# Substitutions in a minibinder against SsrA-binding protein

The target was SsrA-binding protein from Mycoplasma mobile.

Target sequence: MKIIIKNKDAFFNYEILEKYKAGLILKGWEVKSIRENKVQLKGAFITFKNDEAYITNMHISQYMSVKGNELEPRKLLLNKHEIRHIQDKKNRNSLAVIPLNLFWDNNYIKLEIALAKGKTKADKRHRILEKDVRKHLKKITY

Starting binder sequence: EDEEDRATKEHLRLENEFGDFWKRNDDGDEERVRRTMRRMNRKVNRALDEVNRAREKEEAEEAEEQ

Folding the sequences together gives this model.
């Protein structure tokens, strides 16, 4: 498994609850652009239609002179039970479904996605305390 | 309330708004649908930028308090 790109903002903005690996339906030009690292996950999220999952707002730059929709929603390959479970949890708990990383699994491009919850004010306070402890330890050791 | 918390809620609201549009869309005019999606994606991206800006501002204020 080789990482192509990570969604760095996901870990700062969200508490990750459950993770899933999904396949992607991609056109030839999209695969070629991804091989050149011309893909962005910033702001991308997962949407659902007719019991199918899609990644939305994932930018894949056009390859050479091939015309394509760089932000077209792209269908994910997940089994039916996963799709229904994710939709049910998202709707019941007001969760986000976001991409974490895009990666190579052998010769296939796959996406890791997550059910996620926006960080709370308590999470921010805990982060501040960890900063203070780390700063104090630095002074002691060096 | 906290500026970062407000920005985070607005970002999620806009993602859900896009999701509702996509779920319900049956418009056969492909170009109109693309224009709508581009407009909504720009709103989502701007909202995410506001989340990131609010986070950076809070971190800078924390540094100054020390």
């Amino acid at each position: 498994m080789k990482i192509i790109i990570k969604n760095k903002d996901a870990f700062f903005n969200y508490e990750i609850l459950e993770k899933y690996k999904a396949g992607l339906i991609l056109k030839g030009w999209e695969v070629k652009s991804i091989r050149e690292n011309k893909v962005q996950l910033k702001g991308a999220f997962i949407t659902f239609k007719n019991d199918e999952a899609y990644i939305t707002n994932m930018h894949i730059s056009q390859y050479m002179s091939v015309k394509g929709n760089e932000l077209e929603p792209r269908k994910l390959l997940l089994n039916k039970h996963e799709i229904r479970h994710i939709q049910d949890k998202k709707n019941r708990n007001s969760l986000a479904v976001i991409p974490l990383n895009l990666f190579w699994d052998n010769n296939y491009i796959k996406l890791e996605i997550a059910l996620a919850k926006g960080k709370t004010k308590a999470d921010k306070r805990h982060r501040i305390l960890e900063k203070d402890v780390r700063k104090h330890l630095k002074k002691i050791t060096y | 309330e906290d500026e970062e918390d407000r920005a985070t809620k607005e970002h999620l609201r806009l993602e859900n708004e896009f999701g509702d549009f996509w779920k319900r869309n049956d418009d056969g005019d492909e170009e109109r649908v693309r224009r709508t999606m581009r407009r909504m994606n720009r709103k989502v991206n701007r909202a995410l930028d506001e989340v990131n800006r609010a986070r950076e501002k809070e971190e800078a204020e924390e540094a100054e308090e020390q």

All structures and effects on binding were computed rather than measured, each outcome reflecting how a predicted interface was rated.

1. The first variant was T8->F/K23->S. In the binder's first helix, T8 had no stable partner and K23 only grazed target F48 and K49. With these substitutions, the binder was predicted to bind far more avidly, and it became the running best. F8 lay against target N13, Y14 and G118, while S23 remained peripheral. The ring probably covered previously unused surface, although neither substitution was tested alone.

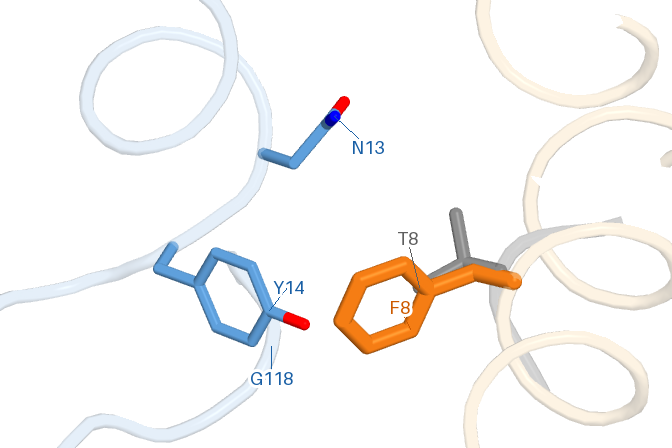
T8->F beside target N13, Y14 and G118, with the old side chain gray, the new one orange and target residues blue. In every panel, a dashed line is a polar contact in that particular model; only those that persist from model to model count as bonds in the text.

2. F8->M/N41->S replaced that ring and a second-helix residue resting on target N57. In their presence, predicted binding appeared unaffected, and neither was kept. M8 touched target N13 and Y14 but not G118, and S41 hydrogen-bonded to target N57. A flexible hydrophobic chain could apparently stand in for the ring.

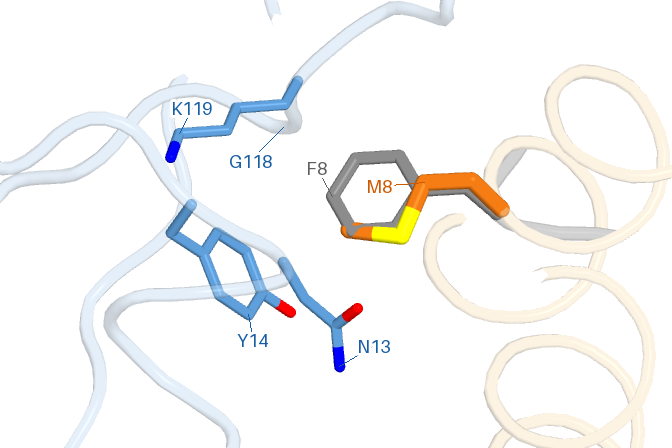
F8->M beside target N13, Y14, G118 and K119.

3. E4->Y/F8->R/W22->F altered the first helix. E4 had contacted target K124 and R127, F8 the patch around target Y14, and W22 target T47, K49, Y54 and P73. This variant was little different from the running best in predicted binding and was set aside. Y4 hydrogen-bonded to target N13, R8 reached target G118 and the K119 backbone, and F22 met target F48, K49, Y54 and P73. The smaller ring seemed to preserve most of the tryptophan's packing.

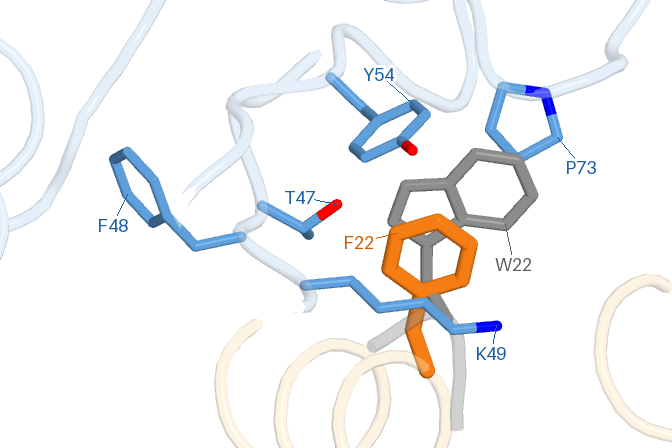
W22->F beside target T47, F48, K49, Y54 and P73.

4. N25->S changed a binder loop residue that formed a backbone hydrogen bond with target K49. Binding was expected to stay level with the running best, which was retained. S25 preserved that bond and added another to the same lysine, perhaps worth little because water competes for such polar groups.

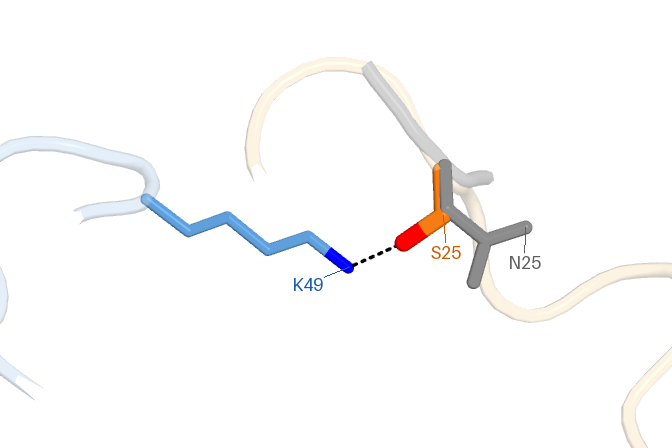
N25->S beside target K49.

5. E10->M/E15->M/L48->M introduced methionine into both helices. E10 had lacked a lasting contact, E15 had rested on target F45, and L48 on target K42. The modelled hold was neither tighter nor looser, and the variant was dropped. M10 remained unengaged, M15 stayed on target F45, and M48 merely brushed target N13 and Y14. The salt bridge from binder D49 to target K42 disappeared, so small gains and losses may have cancelled.

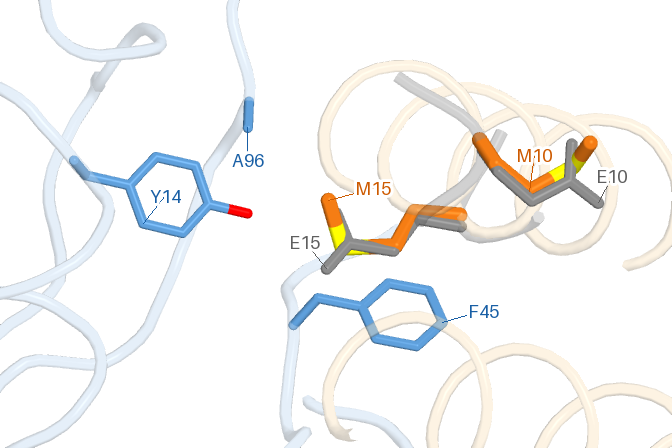
E15->M and E10->M with target Y14, F45 and A96.

6. S23->E/N41->L replaced a serine at the fringe of target F48 and K49 and the asparagine against target N57. With this pair, the binder was predicted to bind much as before, and neither was adopted. E23 stayed marginal, while L41 spread over target F45, T56, N57 and L71. Binder M37 and V44 lost their packing on target P73 and F45, respectively, suggesting that contact was redistributed rather than added.

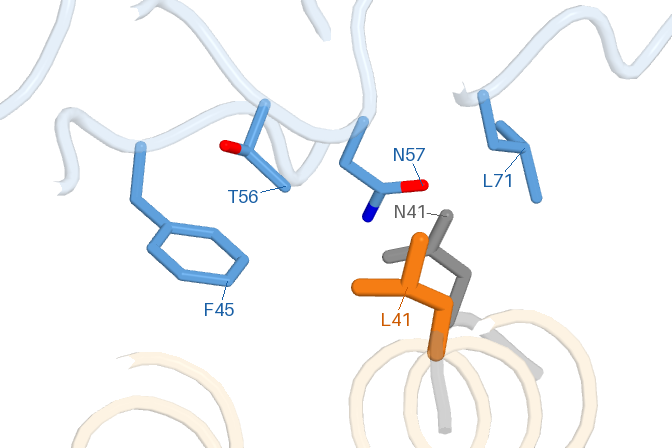
N41->L beside target F45, T56, N57 and L71.

7. The next variant was E4->F/E15->M/N25->S. E4 had leaned on target K124 and paired with R127, E15 had touched target F45, and N25 had bonded to target K49. In the presence of all three substitutions, predicted binding appeared enhanced, giving a new running best. F4 packed against target N13 and K124, M15 lay on target F45, and S25 added its hydrogen bond to target K49. Since M15 and S25 had each appeared in neutral variants, the new ring was a plausible contributor, but its effect was not isolated.

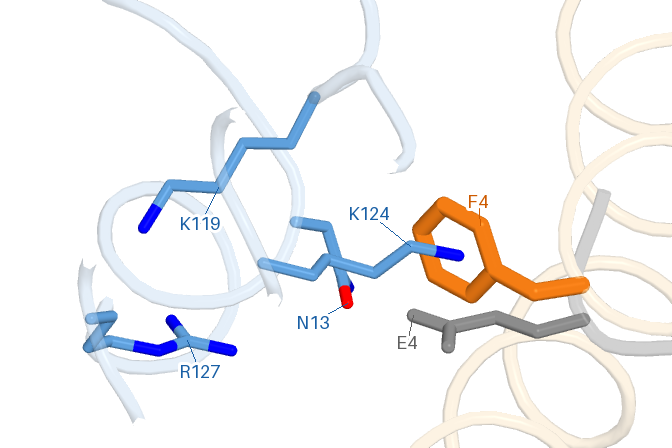
E4->F beside target N13, K119, K124 and R127.

8. F18->Y/V44->I enlarged a residue in each helix. Both had touched target F45, and F18 also reached target T47 and T56. The variant was comparable to the running best in computed binding and was not kept. Those contacts persisted, and Y18 added a hydrogen bond to target T56. Slightly more bulk around target F45 seemed to offer no advantage.

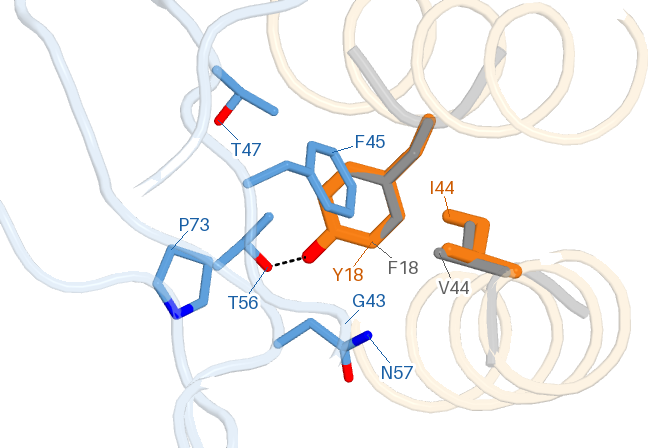
F18->Y and V44->I with target F45, T47 and T56.

9. F8->R/N41->L replaced the ring on target Y14 and G118 and the asparagine on target N57. Binding was expected to remain level, so the running best stood. R8 retained only target G118, whereas L41 covered target F45, T56 and N57. Arginine's long aliphatic stem may have partly replaced the ring, and binder V44 again lost its contact with target F45.

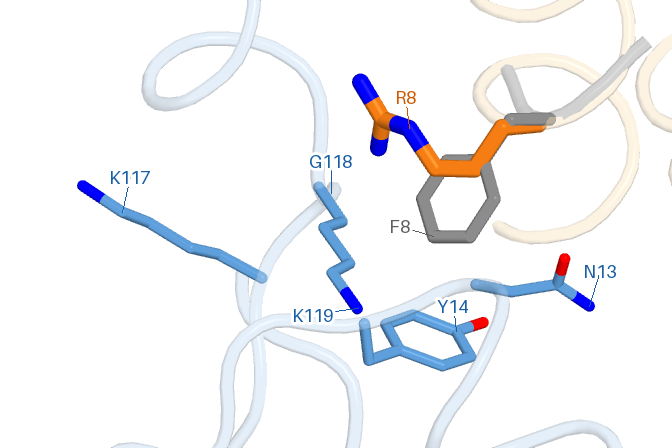
F8->R beside target N13, Y14, K117, G118 and K119.

10. F8->W/V51->E changed the same ring and a second-helix valine touching target N13. The predicted grip neither tightened nor loosened, and the pair was discarded. W8 spanned target Y14, A96, K117 and G118, and E51 hydrogen-bonded to target N13 and Y14. Binder D2 and F4 both lost hold of target K124, possibly offsetting these additions.

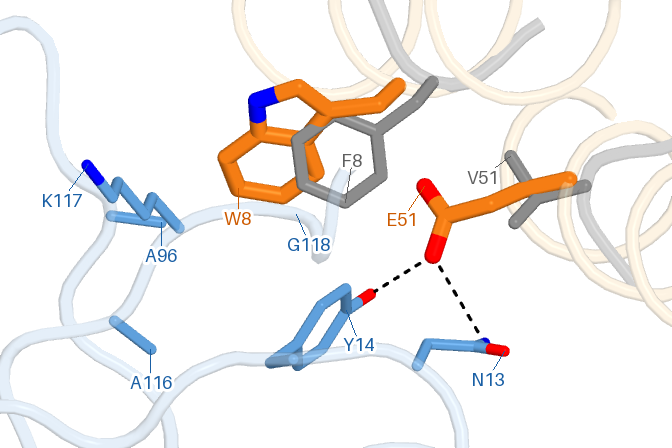
F8->W and V51->E with target N13, Y14, A96, K117 and G118.

11. F4->Y added a hydroxyl to the ring lying against target N13 and K124. With it, the binder was predicted to bind about as before, and F4 was retained. Y4 hydrogen-bonded to target N13 in place of the earlier packing, apparently an even exchange.

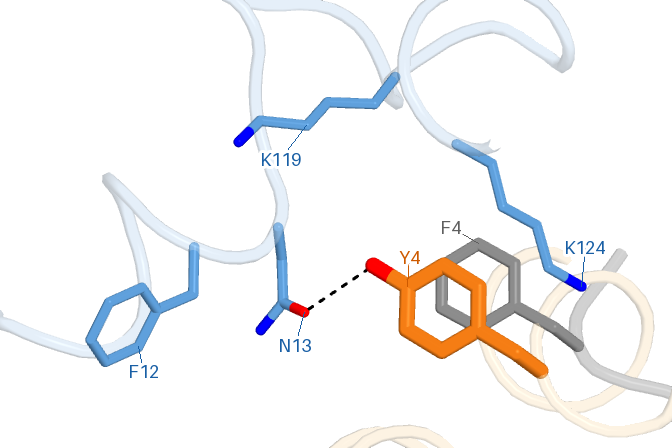
F4->Y beside target F12, N13, K119 and K124.

12. L12->M/W22->F/V44->I exchanged hydrophobic residues. L12 had touched target A96, W22 target K49, Y54 and P73, and V44 target F45. Modelled binding appeared unaffected, and nothing was carried forward. All three positions kept their partners, and M12 also reached target L95, suggesting some tolerance of side-chain shape at these sites.

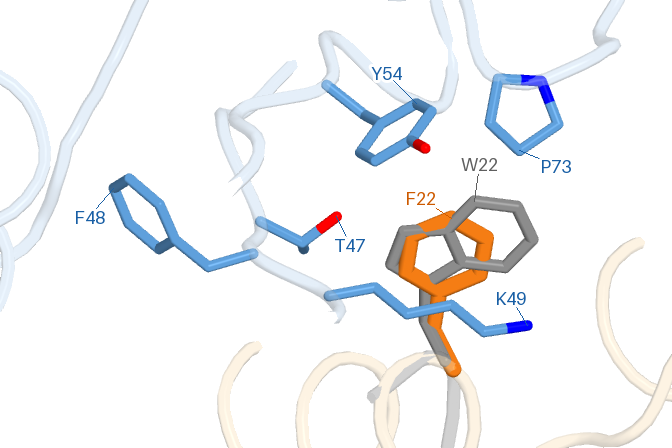
W22->F with target T47, F48, K49, Y54 and P73.

13. F4->Q/M15->L/V44->L replaced the ring on target N13 and K124 and two residues resting on target F45. This variant was predicted to be a far weaker binder than the running best and was rejected. Q4 scarcely reached target K124, and binder N16 lost its hydrogen bond to target K90, though both leucines still touched target F45. Loss of the ring, a poorer fit of the leucines, or both could have been responsible.

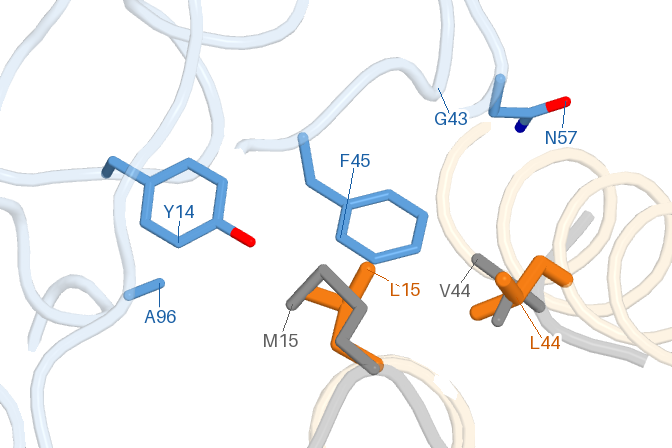
M15->L and V44->L with target Y14, G43, F45, N57 and A96.

14. H11->W/M15->T altered adjacent turns of the first helix, where H11 had skimmed target Y14 and M15 had lain on target F45. Binding was expected to decrease slightly relative to the running best, which was kept. W11 packed against target Y14, A96 and I98, and T15 still contacted target F45. The short, polar threonine, a poorer helix former, may have cost more than the tryptophan supplied.

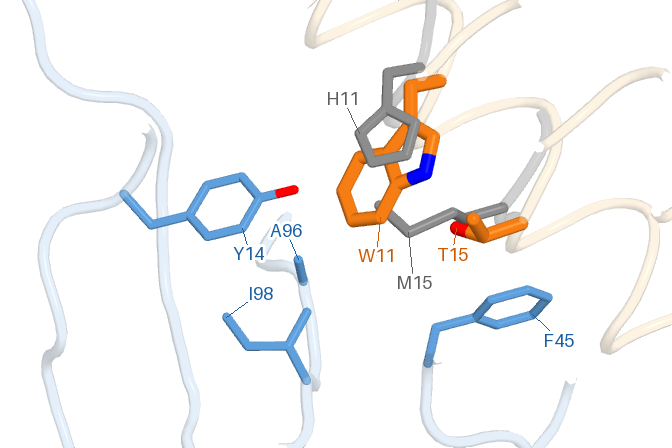
H11->W and M15->T with target Y14, F45, A96 and I98.

15. F8->Y/W22->E changed two aromatic residues, F8 on target Y14 and G118 and W22 on target K49, Y54 and P73. The predicted hold was looser, and the variant was dropped. Y8 kept its partners and bonded to the target G118 backbone, but E22 made only a hydrogen bond to target T47. Because position 8 had tolerated varied replacements, lost aromatic packing at position 22 was the likelier cause.

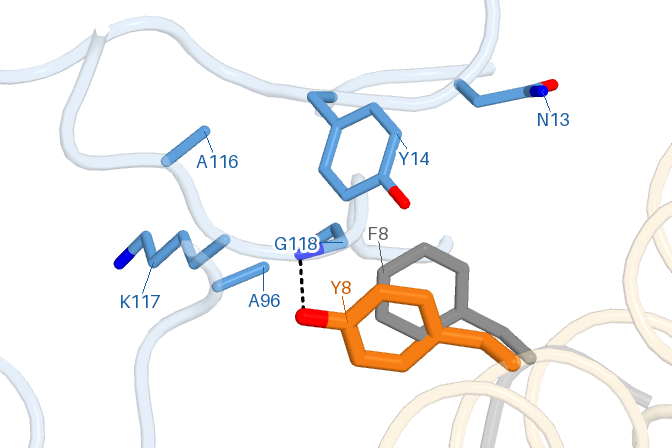
F8->Y beside target N13, Y14, A96, K117 and G118.

16. H11->W/E62->F replaced the histidine near target Y14 and a glutamate late in the second helix that touched target I128. With both, the binder was expected to bind much as before, and neither was retained. W11 again covered target Y14, A96 and I98, and F62 stayed on target I128. Binder F4 traded target N13 and K124 for G118, which may have cancelled any gain.

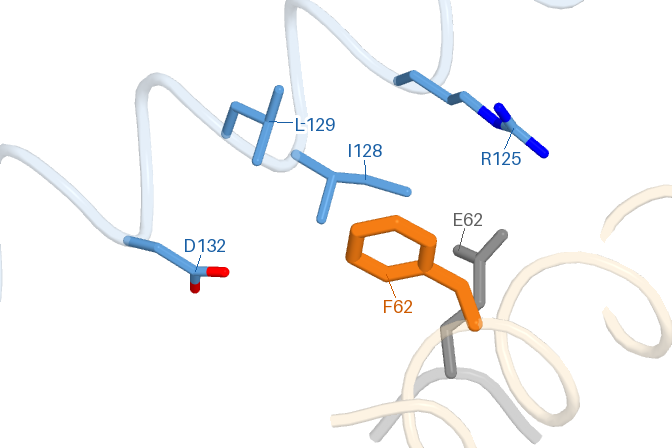
E62->F beside target R125, I128, L129 and D132.

17. F18->A removed a first-helix ring that had packed against target F45, T47 and T56. In its presence, predicted binding appeared enhanced, and the variant became the running best. A18 touched only target F45, but binder W22 regained target T47, binder D27 formed a salt bridge with target K49, and binder H11 hydrogen-bonded to target Y14. The small, helix-favoring alanine may have relieved crowding and let other residues settle against the target.

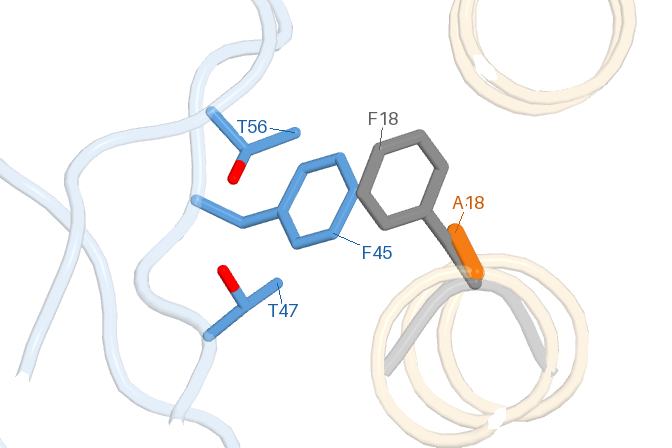
F18->A beside target F45, T47 and T56.

18. N41->L, now alone, replaced the asparagine resting on target N57. The variant was essentially no different from the running best in predicted binding and was not adopted. L41 contacted target F45, T56 and N57, but binder F4, H11 and L12 lost interactions with target K124, Y14 and A96, respectively. Wider local packing again seemed balanced by losses elsewhere.

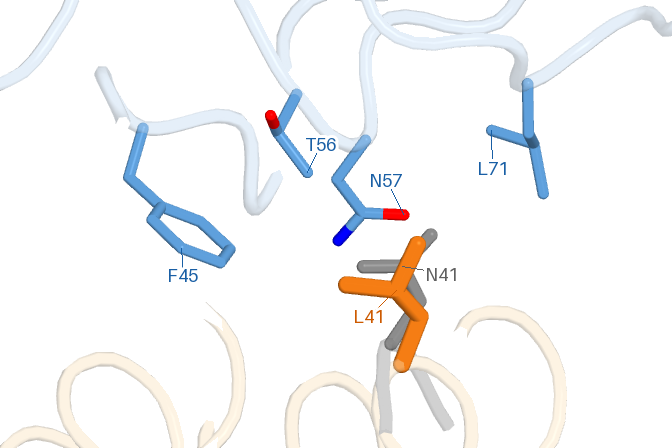
N41->L with target F45, T56, N57 and L71.

The best design overall carried E4->F/T8->F/E15->M/F18->A/K23->S/N25->S. It was predicted to bind far better than the starting binder, with a confidently modelled interface.

Final binder sequence: EDEFDRAFKEHLRLMNEAGDFWSRSDDGDEERVRRTMRRMNRKVNRALDEVNRAREKEEAEEAEEQ

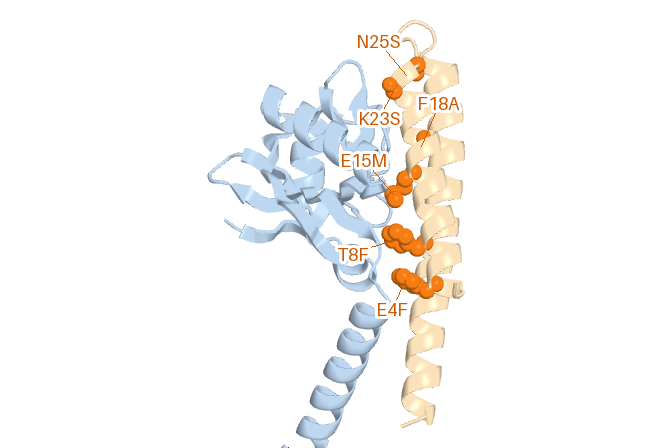
The final complex, with the target pale blue, the binder pale orange and side chains that differ from the start as orange spheres.

Against this target, the predictions favored large side chains at three positions of the binder's first helix: phenylalanine or tyrosine at 4, near target N13; phenylalanine or another bulky residue at 8, by target Y14 and G118; and tryptophan or phenylalanine at 22, against target K49, Y54 and P73. Around target F45, they favored alanine over a ring at 18, the only gain traced to a single substitution, alongside methionine at 15 and valine or isoleucine at 44. Polar contacts completed the modelled interface, including binder N16 with target K90, binder S25 and D27 with target K49, and acidic binder residues with target K42, K124, R127 and K131.

The predictions argued against glutamine at 4, glutamate at 22, leucine or threonine at 15, and leucine at 44, although each was seen only in combination. Larger or more hydrophobic residues at 11, 41 and 62 brought no computed benefit, and added contacts often came with losses elsewhere.